# Designing a minibinder against SufU

The starting design is a helical minibinder of 94 residues, modelled against the zinc-dependent sulfurtransferase SufU from Bacillota.

Target sequence: MELDKLYTDLILQYNKDMTNKREISCPALSEQGHNASCGDDITLQIKLKKGVIEDMAYTGIGCAISQASTAMMIELLAGRTVEDALRLVHLFRDMILGKVTDEKQLEELEAAVALKNISKLPVRVKCAVLGWHTLEVALEKELEKQKAKA

Starting binder: SAEELFEGAEEAERDFLEMLRMARDFLREIRREDPEIGEEVREYLRELLREYFEFLRAFEEAEEDPTEENFEEVQAAIIDFNNTFFRLWLRKMQ

Co-folded model of the target and the binder:
């Protein structure tokens, strides 16, 4: 199928894209994400400015699924507000878990929609969500920290 | 922690057995429809089996001698199996 080939090509392209696999100087947030059963161990770094994700990158090791997914995440979410990024993290998780399947609802995920068929491979769902979950943890910690200052 | 790494490796072992079952099911399905693709899938299955046994050896060694180096070998073996299986899965989705 032409669409399946497009998704496969996108996944392979993002798996090879090292643009976002780098360190950020003086990041506002740094969060480790790991999953021993997948062999994944990453550190996500985020630079925030006035509630916007100014820059985001990761280092570490992982399987092909987790690295492609994390690259797609960074491309989608860099430049967005923290709140919009969290909304899209939840949409991505729902897609991967098979809870949302409607193509119109999923269009907001851009290239990351190429991973939607991971819902048919439940043993590897956790590889696909690792980077997105790591970001969620980091951003929720930051939101709680800002509530305490208010 | 060493406990966390052992628990992860045990989970990986269970996952790999399920993934091997999926690869075998795919081979049985596709070899009737397209024998040339069936032979390609059989080669993936042979590689997965080799990687599964290498994972088991690495895991046993880490259980006997839990050094950082031995856990790194378990992690590498897990990644190798996952990557080979993912290539097979992408082939199936085409």

The binder meets SufU with its first and third helices. Helix 1 touches target H34, S37, L121 and V123 and forms salt bridges with target R124 and K126. Helix 3 runs from target C38 and G39, past the loop at I61 to C63, to a largely hydrophobic surface that includes target I11, L12, A64, I65 and I118.

All structures and outcomes here are computed, and none has been confirmed by experiment. Each variant is made from, and compared with, the best design so far, called the parent. Changes always refer to binder positions.

1. What does L90Q do near the end of helix 3? The parent's leucine rests against target T8 and L12. Prediction: The change is computed to be unfavorable, and the parent stays. The variant has no reliable bound pose, so its contacts cannot be read. A polar amide probably makes a poor substitute for leucine against this mostly nonpolar stretch of target helix.

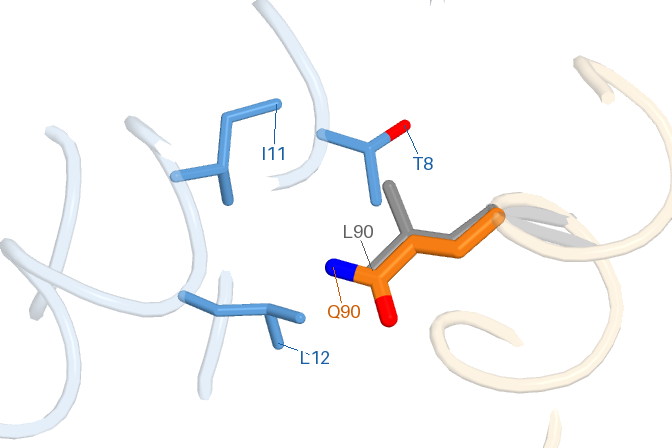
L90Q is overlaid on the parent's pose beside target T8, I11 and L12, with the old side chain in gray, the new one in orange and the target's residues in blue. Each close-up shows one of several predicted models, with close polar atoms joined by dashes; the discussion ignores those that don't recur across predictions.

2. How does N83W fare in the middle of helix 3? The asparagine hydrogen-bonds to the backbone of target A64. Prediction: Tryptophan is predicted to impair binding and is dropped. The calculation cannot settle on a docked arrangement. The likely trouble is that a large, rigid ring cannot reproduce the close fit of a small amide against the target's main chain.

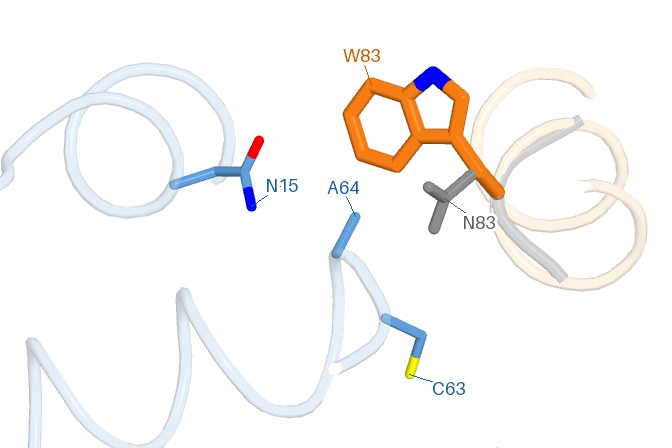
N83W is overlaid on the parent's pose near target N15, C63 and A64.

3. What happens with I78W? This helix 3 isoleucine lies against target C38. Prediction: The result is a predicted loss, so I78 remains. Here too, the variant cannot be placed on the target with confidence. Both side chains are hydrophobic, which suggests that the problem is tryptophan's size or shape.

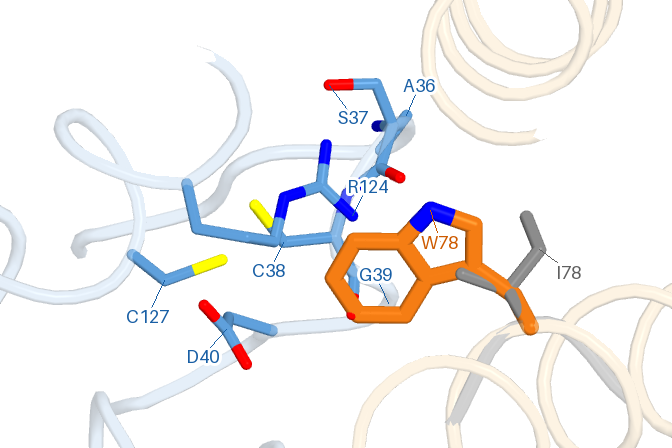
I78W is overlaid on the parent's pose among target A36 to D40, R124 and C127.

4. What is the effect of L17E? The leucine sits on helix 1 and makes no lasting contact with SufU. Prediction: The calculation favors this variant, which becomes the parent. Glutamate also stays clear of the target, and binder Q75 loses its contact with target I61, so the contacts do not explain the gain. A charged side chain may simply suit this part of the binder better.

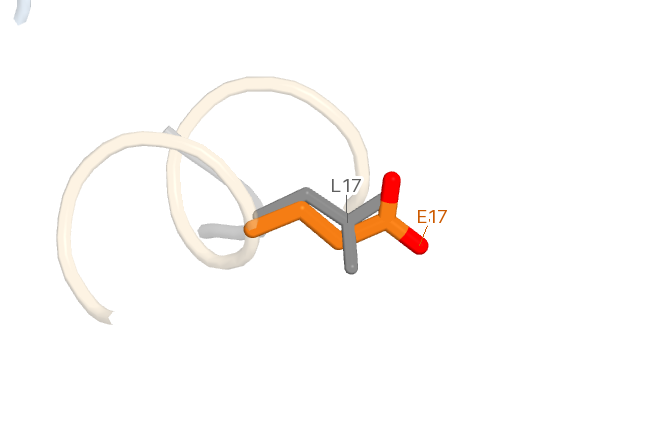
L17E is shown with no target residue close enough to draw.

5. How does Q75R affect the edge of the interface? On helix 3, the glutamine lies against target G39 and hydrogen-bonds to its backbone. Prediction: Arginine is disfavored by the calculation, and the parent is retained. It only grazes target G39 and I61, and the hydrogen bond is gone. Glutamine's shorter side chain seems better placed to meet the backbone that glycine leaves exposed.

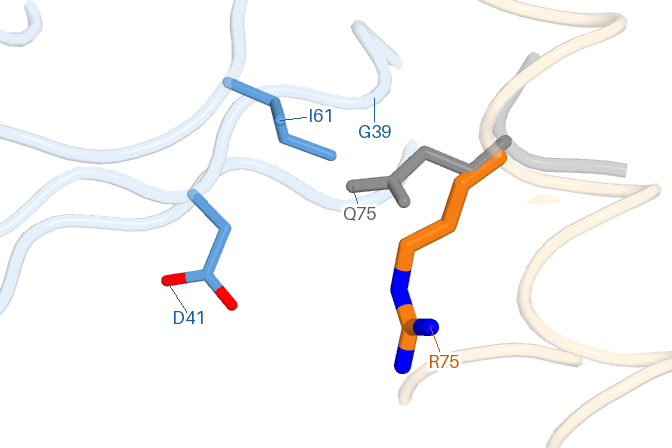
Q75R is shown near target G39, D41 and I61.

6. What follows from L49E? This leucine belongs to helix 2 and has no steady contact with the target. Prediction: The change is predicted to improve binding and is carried forward. E49 does not engage SufU either, although binder Q75 regains its contact with target I61. Any benefit is probably indirect, perhaps through the way the binder's helices sit together.

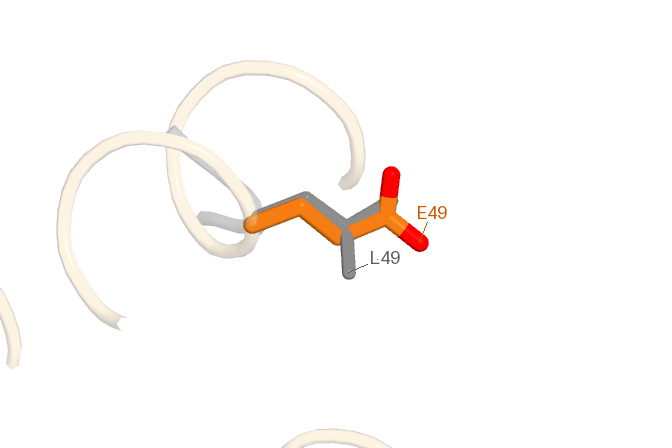
L49E is shown with no target residue within drawing distance.

7. What does A9Y do on helix 1? The alanine has no consistent partner on SufU. Prediction: Tyrosine brings a predicted gain and joins the parent. The new side chain just brushes target A36, while the contact between binder Q75 and target I61 disappears again. The longer reach may help, but so light a touch is at best a partial explanation.

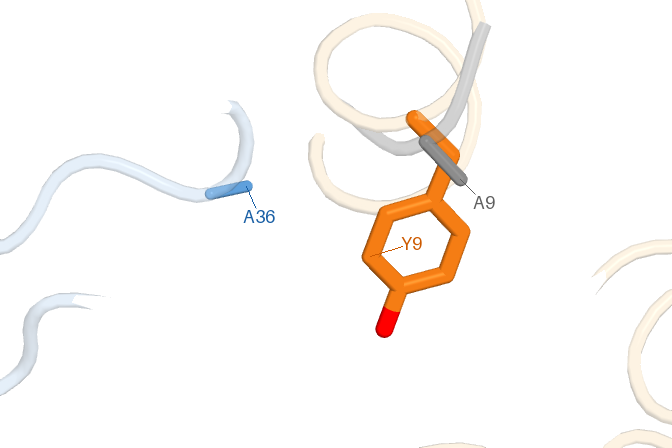
A9Y is shown beside target A36.

8. How do R87F and L88A perform together? Neither of the original helix 3 residues makes steady contact with the target. Prediction: The pair is computed to be favorable, and both changes are kept. F87 settles against target L12 and A64, while A88 remains out of contact. Nearby, binder N83 now also presses against target A64, binder F86 reaches target I118, and the backbone of binder L90 hydrogen-bonds to target T8. An aromatic ring covering nonpolar surface is a plausible reason for the gain, but neither change is tested alone, so the credit belongs to the pair.

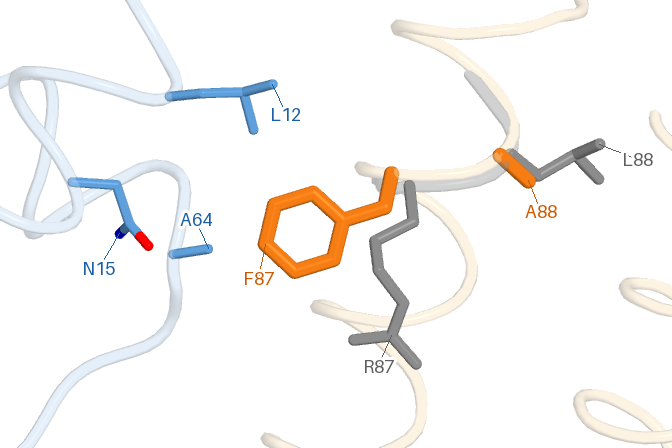
R87F and L88A are shown with target L12, N15 and A64.

9. What comes of F85H, an exchange of one ring for another? The helix 3 phenylalanine leans on target L121. Prediction: The variant shows a large predicted loss and is set aside. Histidine still touches L121, but the salt bridge from binder D15 to target R124 is lost, as is the backbone hydrogen bond from binder L90 to target T8. The smaller, more polar ring may support the interface less well, allowing shifts far from the change itself.

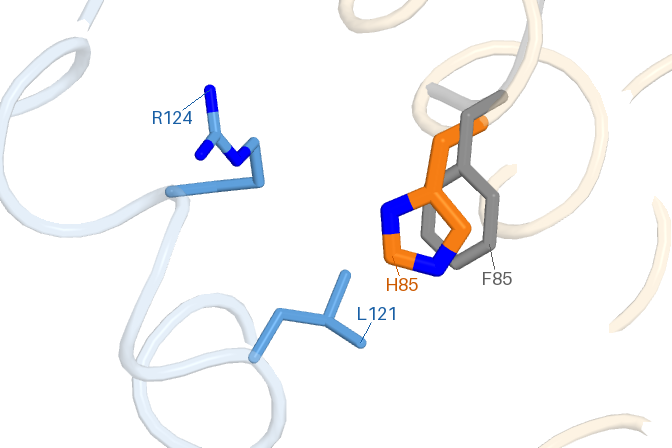
F85H is shown near target L121 and R124.

10. How does L90N compare with the parent? The leucine now lies against target T8 and I11, with its backbone hydrogen-bonded to T8. Prediction: Asparagine is strongly disfavored by the calculation, so L90 stays. N90 touches and hydrogen-bonds to T8 but no longer reaches I11. Binder W89 also loses target N117 and I118, and binder N83 loses its packing against target A64. Together with L90Q, this suggests that the position needs nonpolar bulk, which a hydrogen bond does not replace.

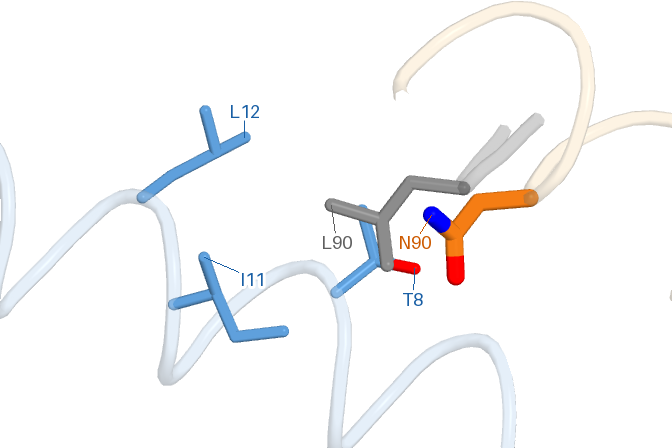
L90N is shown beside target T8, I11 and L12.

11. What does N82I do at the center of helix 3? The asparagine hydrogen-bonds to the backbone of target C38 and to target R124, against which it also rests. Prediction: The change is computed to be about neutral, and the parent keeps N82. Isoleucine gives up the hydrogen bonds but nestles against target C38, C63 and R124, and binder I79 picks up C63 too. The added nonpolar contact appears to offset the lost polar interactions.

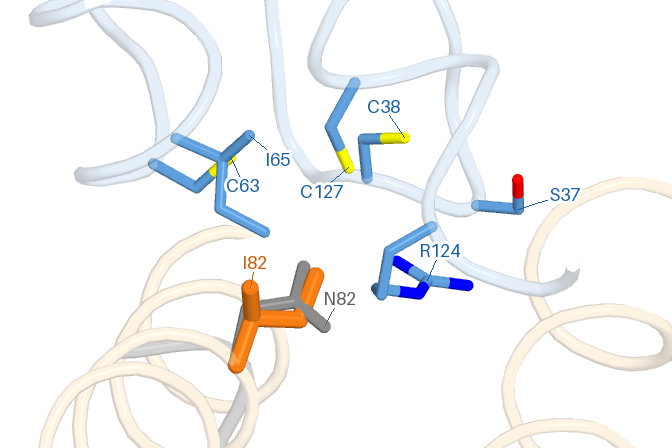
N82I is shown among target S37, C38, C63, I65, R124 and C127.

12. What is the result of I79K? This helix 3 isoleucine covers target G39 and G62. Prediction: Lysine is predicted to impair binding sharply and is not adopted. It contacts target C63 in place of the glycines. Binder N83 loses its packing on target A64, binder F86 loses target I118, and a hydrogen bond from binder Q94 to target T8 disappears. A long, charged side chain probably fits poorly where helix 3 lies so close to the target's backbone.

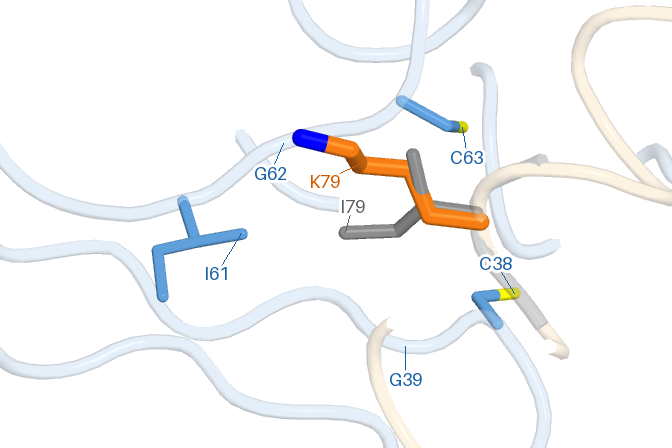
I79K is shown with target C38, G39, I61, G62 and C63.

13. And what about I79V? The starting point is the same isoleucine, lying over target G39 and G62. Prediction: Predicted binding is essentially unchanged, and I79 remains in the parent. Valine touches target G39 and C63, while binder Q75 gains target I61 and binder I78 gains target G39. Set beside the lysine result, this suggests that a compact, branched, nonpolar side chain matters more than the exact contacts it makes.

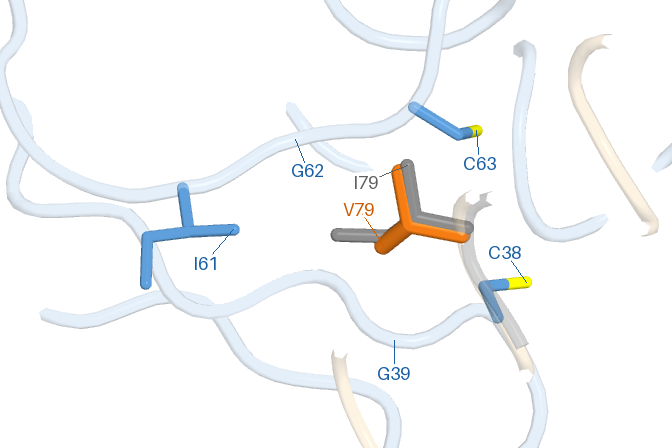
I79V is shown with target C38, G39, I61, G62 and C63.

14. How does N83A behave? The parent's asparagine both rests on target A64 and hydrogen-bonds to its backbone. Prediction: Alanine gives a predicted loss and is left behind. It makes only faint contact with A64 and has no side-chain group for the hydrogen bond, and binder I79 slips off target G62. Since tryptophan is also disfavored here, the site seems to reward asparagine's combination of modest size and polarity.

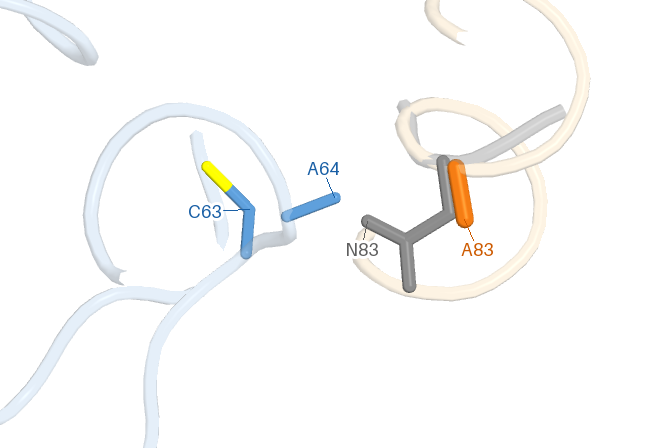
N83A is shown beside target C63 and A64.

15. What does E11S do on helix 1? The glutamate lies against target S37 and forms a salt bridge with target K126. Prediction: The calculation finds little difference, so the parent stands. Serine only skims S37 and makes no salt bridge, and the bridge from binder D15 to K126 goes as well. These charge pairs may add little because they compete with surrounding water.

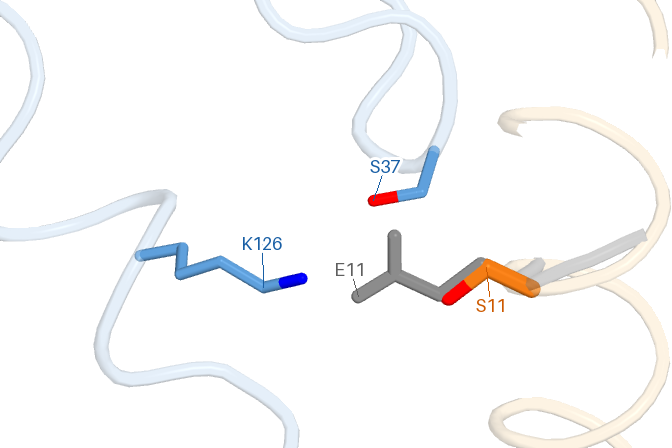
E11S is shown near target S37 and K126.

The best design is variant 8, which carries A9Y, L17E, L49E, R87F and L88A. It is predicted to bind far better than the starting design, and its interface is modelled with confidence.

Final binder: SAEELFEGYEEAERDFEEMLRMARDFLREIRREDPEIGEEVREYLRELEREYFEFLRAFEEAEEDPTEENFEEVQAAIIDFNNTFFFAWLRKMQ

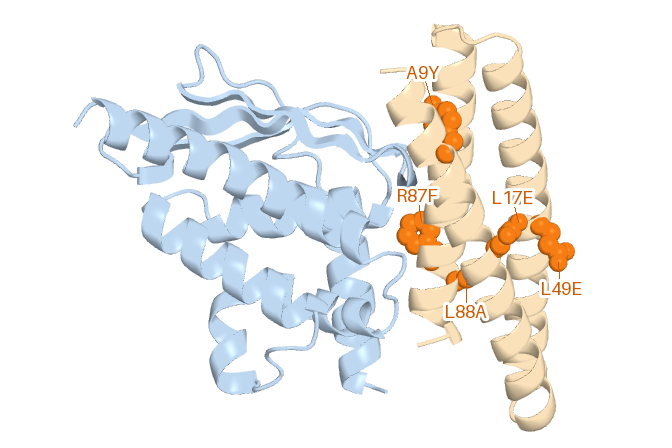
The final complex is shown with the target in pale blue, the binder in pale orange and the side chains that differ from the start as orange spheres.

What does SufU want from a binder? The predictions favor an interface carried mainly by helix 3, with hydrophobic side chains toward its end: phenylalanine at 85 against target L121, and leucine at 90 against target T8 and I11. Binder F86 and W89 cover neighboring surface around target I65 and I118, though neither is varied. Phenylalanine at 87, introduced together with alanine at 88, extends this patch to target L12 and A64.

Where the helix passes close to the target's backbone, the calculation prefers a precise fit: glutamine at 75 for target G39, asparagine at 83 for target A64, isoleucine at 78, and isoleucine or valine at 79. Position 82 accepts either asparagine or isoleucine, and the salt bridges to target K126 appear dispensable. Outside the main interface, glutamate at 17 and 49 and tyrosine at 9 are favored, for reasons the contacts leave unclear.

The changes to avoid, according to these predictions, are polar replacements at 85 and 90, long positive side chains at 75 and 79, tryptophan at 78 or 83, and trimming 83 to alanine.